# A minibinder against the oxidase PdxH

A phenylalanine on a short helix stood out at this site on PdxH, a bacterial pyridoxine/pyridoxamine 5'-phosphate oxidase. A proline-containing loop led into that helix, and a strand with both nonpolar and charged side chains lay nearby. All structures and changes in binding described here were computed from predicted interfaces, and none was measured.

Target sequence: MNKQEMLTLMSANPAFYLATVDGDQLRVRGMLLYKADENGLIFHSGTMKEVYTQIQKNPKVECCFNDFKTGRQLRVRGQLEIVNDNALKDEIASHPSRAFLKPWKESGELSDFYETFAVFKMTDGVGVTWTMDTNFEPNVDVAL

Starting minibinder, 64 residues: MTLEEFKDLMQRKFPNYRKEDVSDEDWAEIFEALEPLDEDSEEFRTAGKQLLIAMIFLRNDDDN

Structure prediction before any mutation:
């Protein structure tokens, strides 16, 4: 798959698993992609979550996306930047796809939302695709 | 339209997701978010899919 096909796959399959490092322990959990485009991947969590502390201590991560309709898996590795941009936080929280963030933003303390809503961005992503047809072939790294 | 009519619409547009897996509180929230959008638009389909994923699979995750 080329870069554009990988971006399309992630946009169509936004639920993914994020692998992080917790000292010498690997951790993984489900996440929801906000955006994947020419400028990178954007997703979010909260500063109170274990995943936030793990990323602060070690920004190296891997995302695993599955397109079950076509039997494709995409893994994207890279480093996450914690983005402290209140305009971006507002954009995300006001997006129709993120309606579940409304109670958090409307808790009555806007500084609390801006201090606790964590946004992550990956701009150095490297993608690797797996399919059954390529199961015995070497991985091919694609810069995103 | 009513909330029950909206649930039926969403079940038809997203048949891989079960409407009984979403609470009535969450359905009201999805309805409010999607009501301004054209139900045939790409924006409706994209936002609707992501809201259902969040409410069904990710809402009770300790990291989200």
């Amino acid at each position: 798959m080329n870069k554009q096909e990988m971006l399309t796959l992630m946009s169509a399959n936004p639920a993914f698993y994020l692998a992080t490092v917790d000292g010498d322990q690997l951790r993984v959990r489900g996440m929801l992609l906000y955006k994947a485009d020419e400028n990178g991947l954007i997703f979010h969590s909260g500063t109170m979550k274990e995943v936030y502390t793990q990323i602060q201590k070690n920004p190296k991560v891997e995302c695993c996306f599955n397109d079950f309709k076509t039997g494709r898996q995409l893994r994207v590795r890279g480093q996450l930047e914690i983005v402290n941009d209140n305009a971006l936080k507002d954009e995300i929280a006001s997006h129709p796809s993120r309606a579940f963030l409304k109670p958090w933003k409307e808790s009555g303390e806007l500084s609390d939302f801006y201090e606790t809503f964590a946004v992550f961005k990956m701009t150095d992503g490297v993608g690797v695709t797996w399919t059954m047809d390529t199961n015995f072939e070497p991985n091919v790294d694609v810069a995103l | 339209m009513t909330l029950e009519e909206f649930k039926d619409l969403m079940q038809r547009k997203f048949p891989n997701y079960r409407k009984e897996d979403v609470s009535d509180e969450d359905w009201a929230e999805i309805f409010e978010a999607l009501e301004p959008l054209d139900e045939d638009s790409e924006e409706f389909r994209t936002a609707g899919k992501q809201l259902l994923i969040a409410m069904i699979f990710l809402r009770n995750d300790d990291d989200n």

In the starting model, the binder's third helix supplied most of the interface, with Ala54 and Met55 resting on that phenylalanine, target Phe100. Its second helix and C-terminal tail also reached the target. Every mutation was made in the binder, and each design was compared with its parent sequence, the best design up to that point.

## The helices around target Phe100

Design 1, p.Glu29Phe + p.Glu32Asp + p.Leu51Arg + p.Met55Ile, looked like a far worse binder than the parent sequence in the prediction. Binder Leu51 had rested against target Ser97 and Ala99, while binder Glu29 and Met55 had engaged target Phe100. The variant could not be placed reliably. A long, charged arginine may have fitted poorly there, but no single mutation could be blamed.

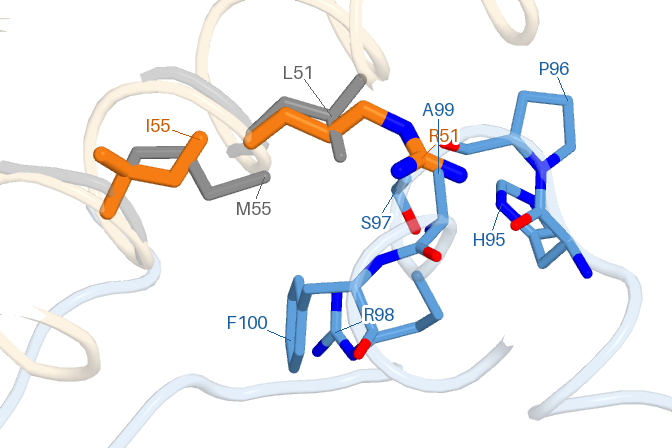
Mutations p.Leu51Arg + p.Met55Ile overlaid on the parent pose near target Ser97, Ala99 and Phe100, with old side chains gray, new ones orange and target residues blue. Only one of the repeated predictions is pictured each time, with dashes for its possible hydrogen bonds; the text follows the consensus of the predictions, so the two can differ.

Taken alone, p.Glu32Asp (design 2) was predicted to leave binding about as tight as before. The shorter acid lost the salt bridge to target Lys102, while binder Asn64 gained a backbone hydrogen bond to target Lys49. The bridge thus seemed dispensable, or at least easily offset. The parent sequence was kept.

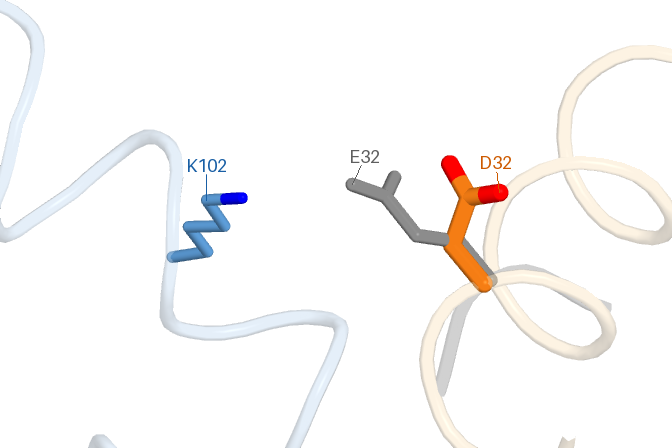
Mutation p.Glu32Asp beside target Lys102.

Design 3, p.Glu32Arg + p.Glu43Arg + p.Leu51Tyr + p.Ala54Val, probably bound far worse, going by the computation. It gave no dependable pose, so any explanation was an inference. Binder Arg32 would have brought a like charge toward target Lys102, and the enlarged side chains at binder positions 51 and 54 may have crowded target Ala99 and Phe100.

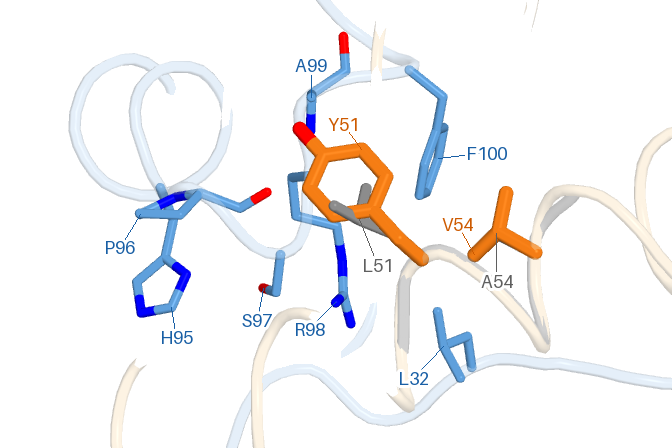
Mutations p.Leu51Tyr + p.Ala54Val overlaid on the parent pose near target Leu32, Ser97, Ala99 and Phe100.

## The third helix along the target's loops and strand

After p.Gln50Tyr + p.Leu51Val (design 4), the binder was predicted to hold on far more loosely than the parent sequence. Binder Gln50 had touched target Pro14 and Ser97 and hydrogen-bonded to target Arg98. A rigid tyrosine may have been unable to stand in for that flexible amide, and beta-branched valine generally suits helices less well than leucine. The new arrangement remained uncertain.

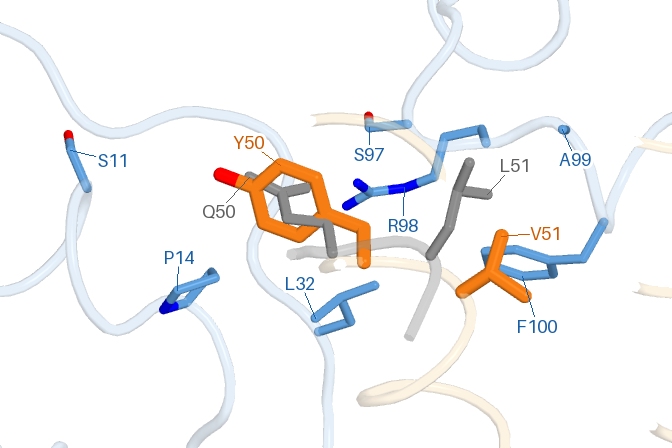
Mutations p.Gln50Tyr + p.Leu51Val among target Pro14, Ser97, Arg98 and Ala99.

Design 5, p.Ala47Leu + p.Asp61Thr, came out of the modelling as a worse binder, with no trustworthy pose. Binder Ala47 had fitted against target Pro96 and Ser97, whereas binder Asp61 had only grazed the target. Leucine may have been too large for a space that suited a methyl group, although the two mutations were not separated.

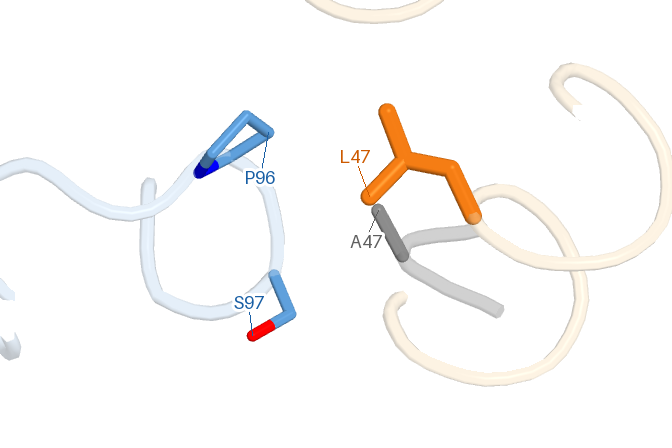
Mutation p.Ala47Leu facing target Pro96 and Ser97.

Taken as a set, p.Leu37Val + p.Ala47Leu + p.Leu58Tyr + p.Asn64Asp (design 6) gave far weaker predicted binding. Binder Leu37 had reached target Pro96, and binder Leu58 had covered target Gly30 and Leu32. Shortening one leucine and replacing the other with a polar ring could have added to any crowding at binder position 47, but no settled pose emerged to check this.

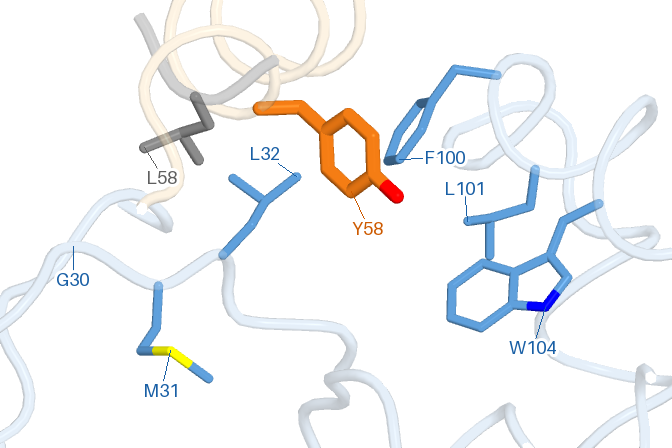
Mutation p.Leu58Tyr near target Gly30, Met31, Leu32 and Phe100.

## The binder's tail and the patch at target Pro14

Design 7, p.Lys49Leu + p.Asn64Trp, probably bound better, according to the prediction. Binder Leu49 exchanged the lysine's hydrogen bond to the backbone of target Ala12 for packing against target Pro14. Where the asparagine had only brushed target Lys49, binder Trp64 made a backbone hydrogen bond to it and nestled among target Met31, Leu32, Phe100 and Trp104.

Binder Ile53 also reached target Pro14, and binder Asp63 bonded to the backbone of target Glu50, while the bridge to target Lys102 lapsed. Burial of nonpolar surface was a plausible source of the gain, though neither mutation could claim it alone. This design became the parent sequence.

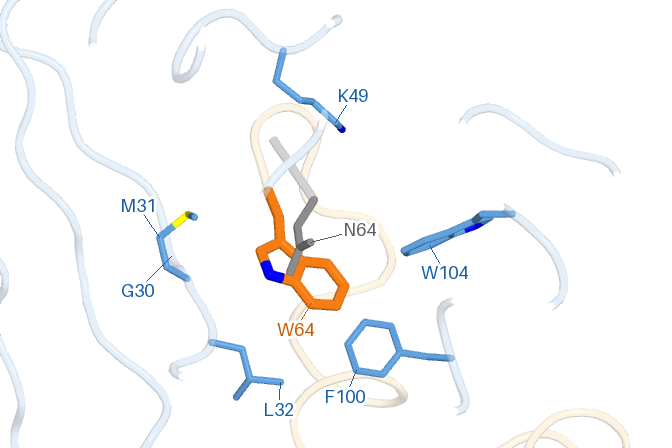
Mutation p.Asn64Trp with target Met31, Leu32, Lys49, Phe100 and Trp104.

After p.Glu29Ala + p.Ala33Leu + p.Leu49Ala + p.Asp62Ser (design 8), the modelled hold on the target was far looser, and the binder's position was unresolved. The alanines trimmed side chains that had met target Ala99 and Pro14. Binder Leu33 meanwhile added bulk where alanine had just skimmed target Pro96 and Ala99, so both lost packing and crowding were possible causes.

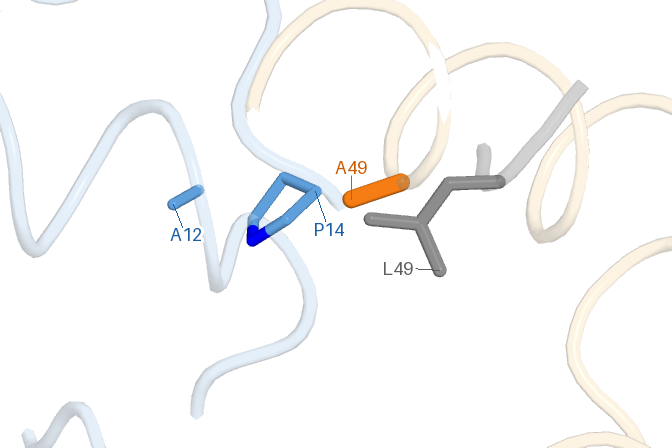
Mutation p.Leu49Ala beside target Ala12 and Pro14.

Design 9, p.Leu49Met + p.Gln50Ala + p.Asp63Thr + p.Trp64Phe, looked like a far worse binder by computation. It removed the amide that had bonded to target Arg98 and the acid that had paired with target Arg29, and it shrank the terminal ring. Several anchors may have weakened together, although the new contacts could not be established.

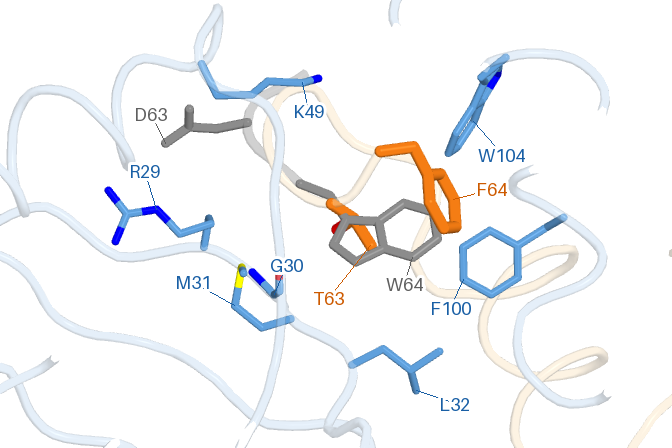
Mutations p.Asp63Thr + p.Trp64Phe overlaid on the parent pose near target Arg29, Met31, Phe100 and Trp104.

Taken together, p.Leu49Glu + p.Trp64Asp (design 10) were expected to make binding less tight than in the parent sequence. Neither acid kept a lasting contact. Binder Ile53 also left target Pro14 and Leu32, and binder Asp62 lost its backbone hydrogen bond to target Lys49. This fitted the view that both patches preferred nonpolar partners, since carboxylates are costly to strip of water.

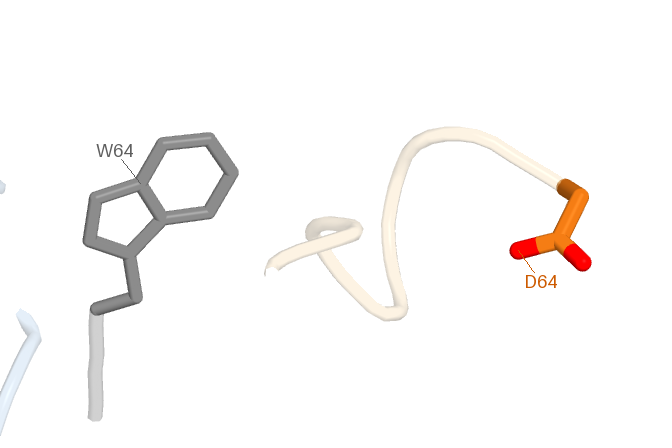
Mutation p.Trp64Asp, with the parent binder overlaid on the new pose and no target residue near enough to draw.

## The second helix and the central anchors

Design 11, p.Glu29Ile, probably bound the target better, as modelled. Binder Ile29 kept the glutamate's contact with target Ala99 and extended it to target Pro103, while binder Glu32 regained its salt bridge with target Lys102. A hydrocarbon side chain seemed a better match than an acid for this alanine and proline surface. The mutation was carried forward.

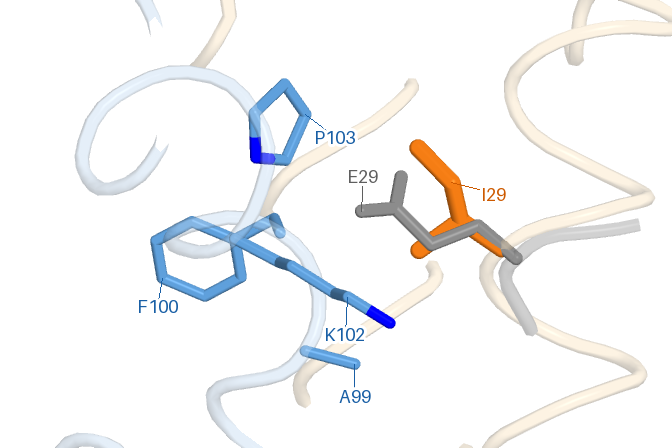
Mutation p.Glu29Ile alongside target Ala99, Phe100, Lys102 and Pro103.

After p.Ala47Leu + p.Gln50Ala + p.Leu52Met + p.Trp64Asn (design 12), the binder's predicted grip was far looser, and no reliable complex emerged. Binder Leu52 had made no regular contact, so the other mutations were likelier causes. They removed the terminal indole and the hydrogen-bonding partner of target Arg98, and again added bulk beside target Pro96.

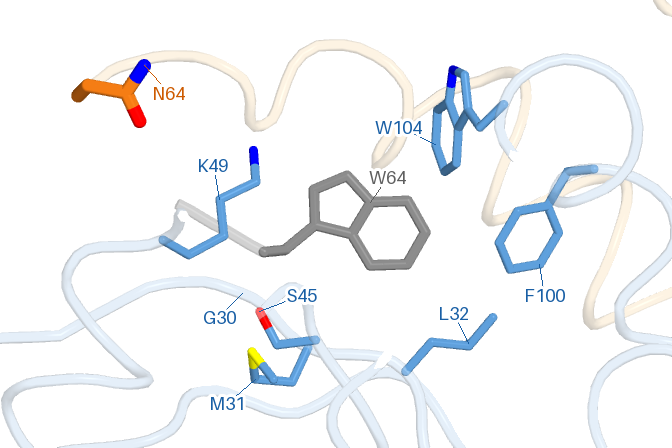
Mutation p.Trp64Asn overlaid on the parent pose near target Met31, Leu32, Ser45, Phe100 and Trp104.

Design 13, p.Glu32Trp, appeared in the prediction to be a worse binder than the parent sequence. Binder Trp32 replaced the salt bridge with packing against target Ala99 and Lys102. New contacts arose at target Ala12, Gly30 and Leu33, but binder Ile29, Leu49 and Gln50 parted from target Pro103, Pro14 and Leu32, respectively. The large ring may have nudged the whole binder into a poorer fit.

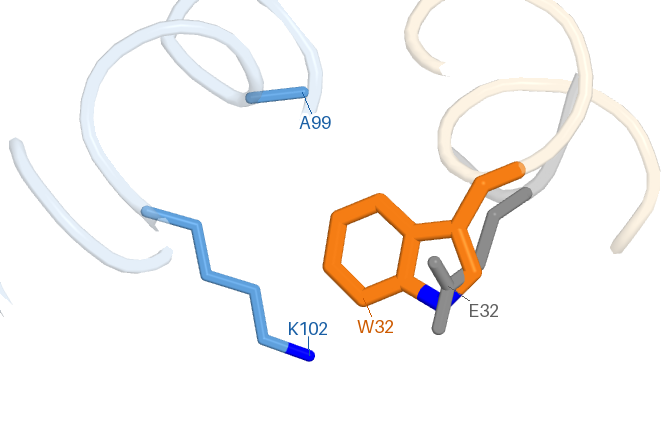
Mutation p.Glu32Trp next to target Ala99 and Lys102.

## The target's Pro96 to Trp104 stretch

As a group, p.Phe14His + p.Glu32Asp + p.Arg45Lys + p.Leu51Asn (design 14) were predicted to tighten binding. Binder Asn51 still lay against target Ser97 and Ala99, but it also hydrogen-bonded to the backbone of target Pro96, Ala99 and Phe100. Binder Leu34 gained contact with target Pro96.

Binder positions 14 and 45 had no persistent target contact before or after, and binder Asp32 gave up the bridge to target Lys102. The contacts pointed toward the asparagine, although this design did not isolate it. All four mutations entered the parent sequence.

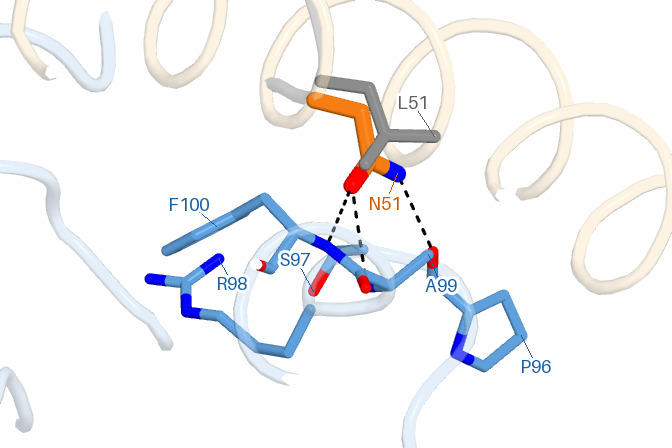
Mutation p.Leu51Asn beside target Pro96 through Phe100.

Design 15, p.Ile29Leu + p.Asn51Ser + p.Ile53Lys + p.Trp64Phe, probably bound far worse, judging from the model. Binder Ser51 lost the asparagine's backbone bonds and scarcely reached the target. Binder Phe64 fell short of target Trp104, binder Lys53 lost target Leu32, and binder Leu29 shifted from target Ala99 to Lys102. Gains elsewhere, including binder Phe57 against target Ala15, apparently did not compensate.

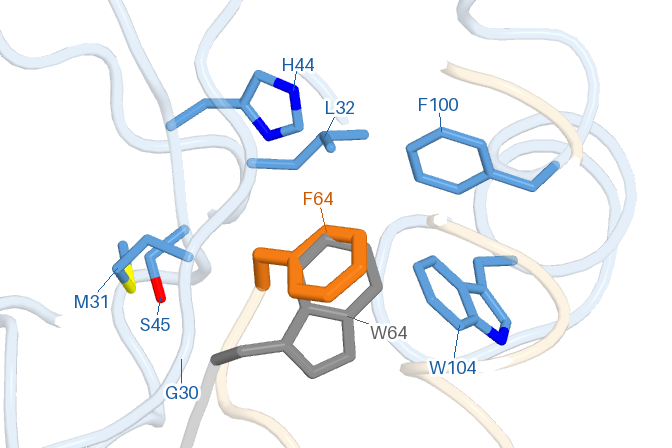
Mutation p.Trp64Phe among target Met31, Leu32, Phe100 and Trp104.

After p.Asn51Leu (design 16), the binder was computed to hold on far more loosely than the parent sequence. Leucine preserved the packing against target Ser97 and Ala99, but its side chain could not hydrogen-bond to the backbone. Binder Leu34 also left target Pro96, and the tail's contacts rearranged. This single reversion isolated the value of binder Asn51 and suggested that its amide satisfied backbone groups that leucine merely covered.

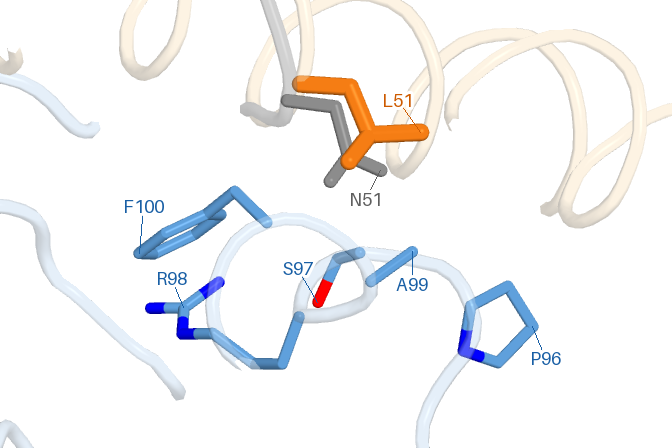
Mutation p.Asn51Leu beside target Pro96 through Phe100.

## The whole interface

Design 14 was the best overall, with a confidently modelled interface and far better predicted binding than the start. It carried p.Phe14His + p.Glu29Ile + p.Glu32Asp + p.Arg45Lys + p.Lys49Leu + p.Leu51Asn + p.Asn64Trp.

Final sequence: MTLEEFKDLMQRKHPNYRKEDVSDEDWAIIFDALEPLDEDSEEFKTAGLQNLIAMIFLRNDDDW

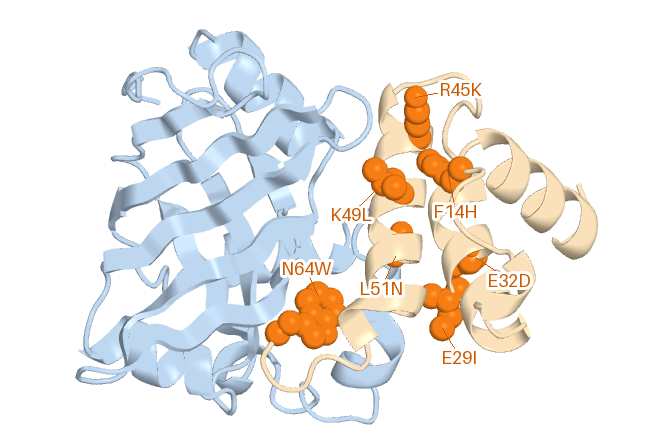
The whole final complex, with the target pale blue, the binder pale orange and side chains that differ from the start as orange spheres.

The predictions favored a binder that combined nonpolar packing with well-placed amides. Single mutations gave the clearest support to asparagine at binder position 51, facing the backbone of target Pro96, Ala99 and Phe100, and to isoleucine at binder position 29, against target Ala99 and Pro103. Binder Leu49 and Trp64 were favored as a pair, with an aliphatic chain on target Pro14 and a large aromatic ring among target Met31, Leu32, Phe100 and Trp104.

Less direct evidence, from combined mutations, favored keeping the binder's small Ala47 and Ala54 and its nonpolar Leu37, Ile53, Met55 and Leu58. The same applied to binder Gln50 opposite target Arg98 and binder Asp63 opposite target Arg29, whereas the salt bridge to target Lys102 appeared optional. In the binder, the predictions disfavored acids at positions 49 and 64 together, a bulky ring at position 32, and leucine in place of the hydrogen-bonding amide at position 51.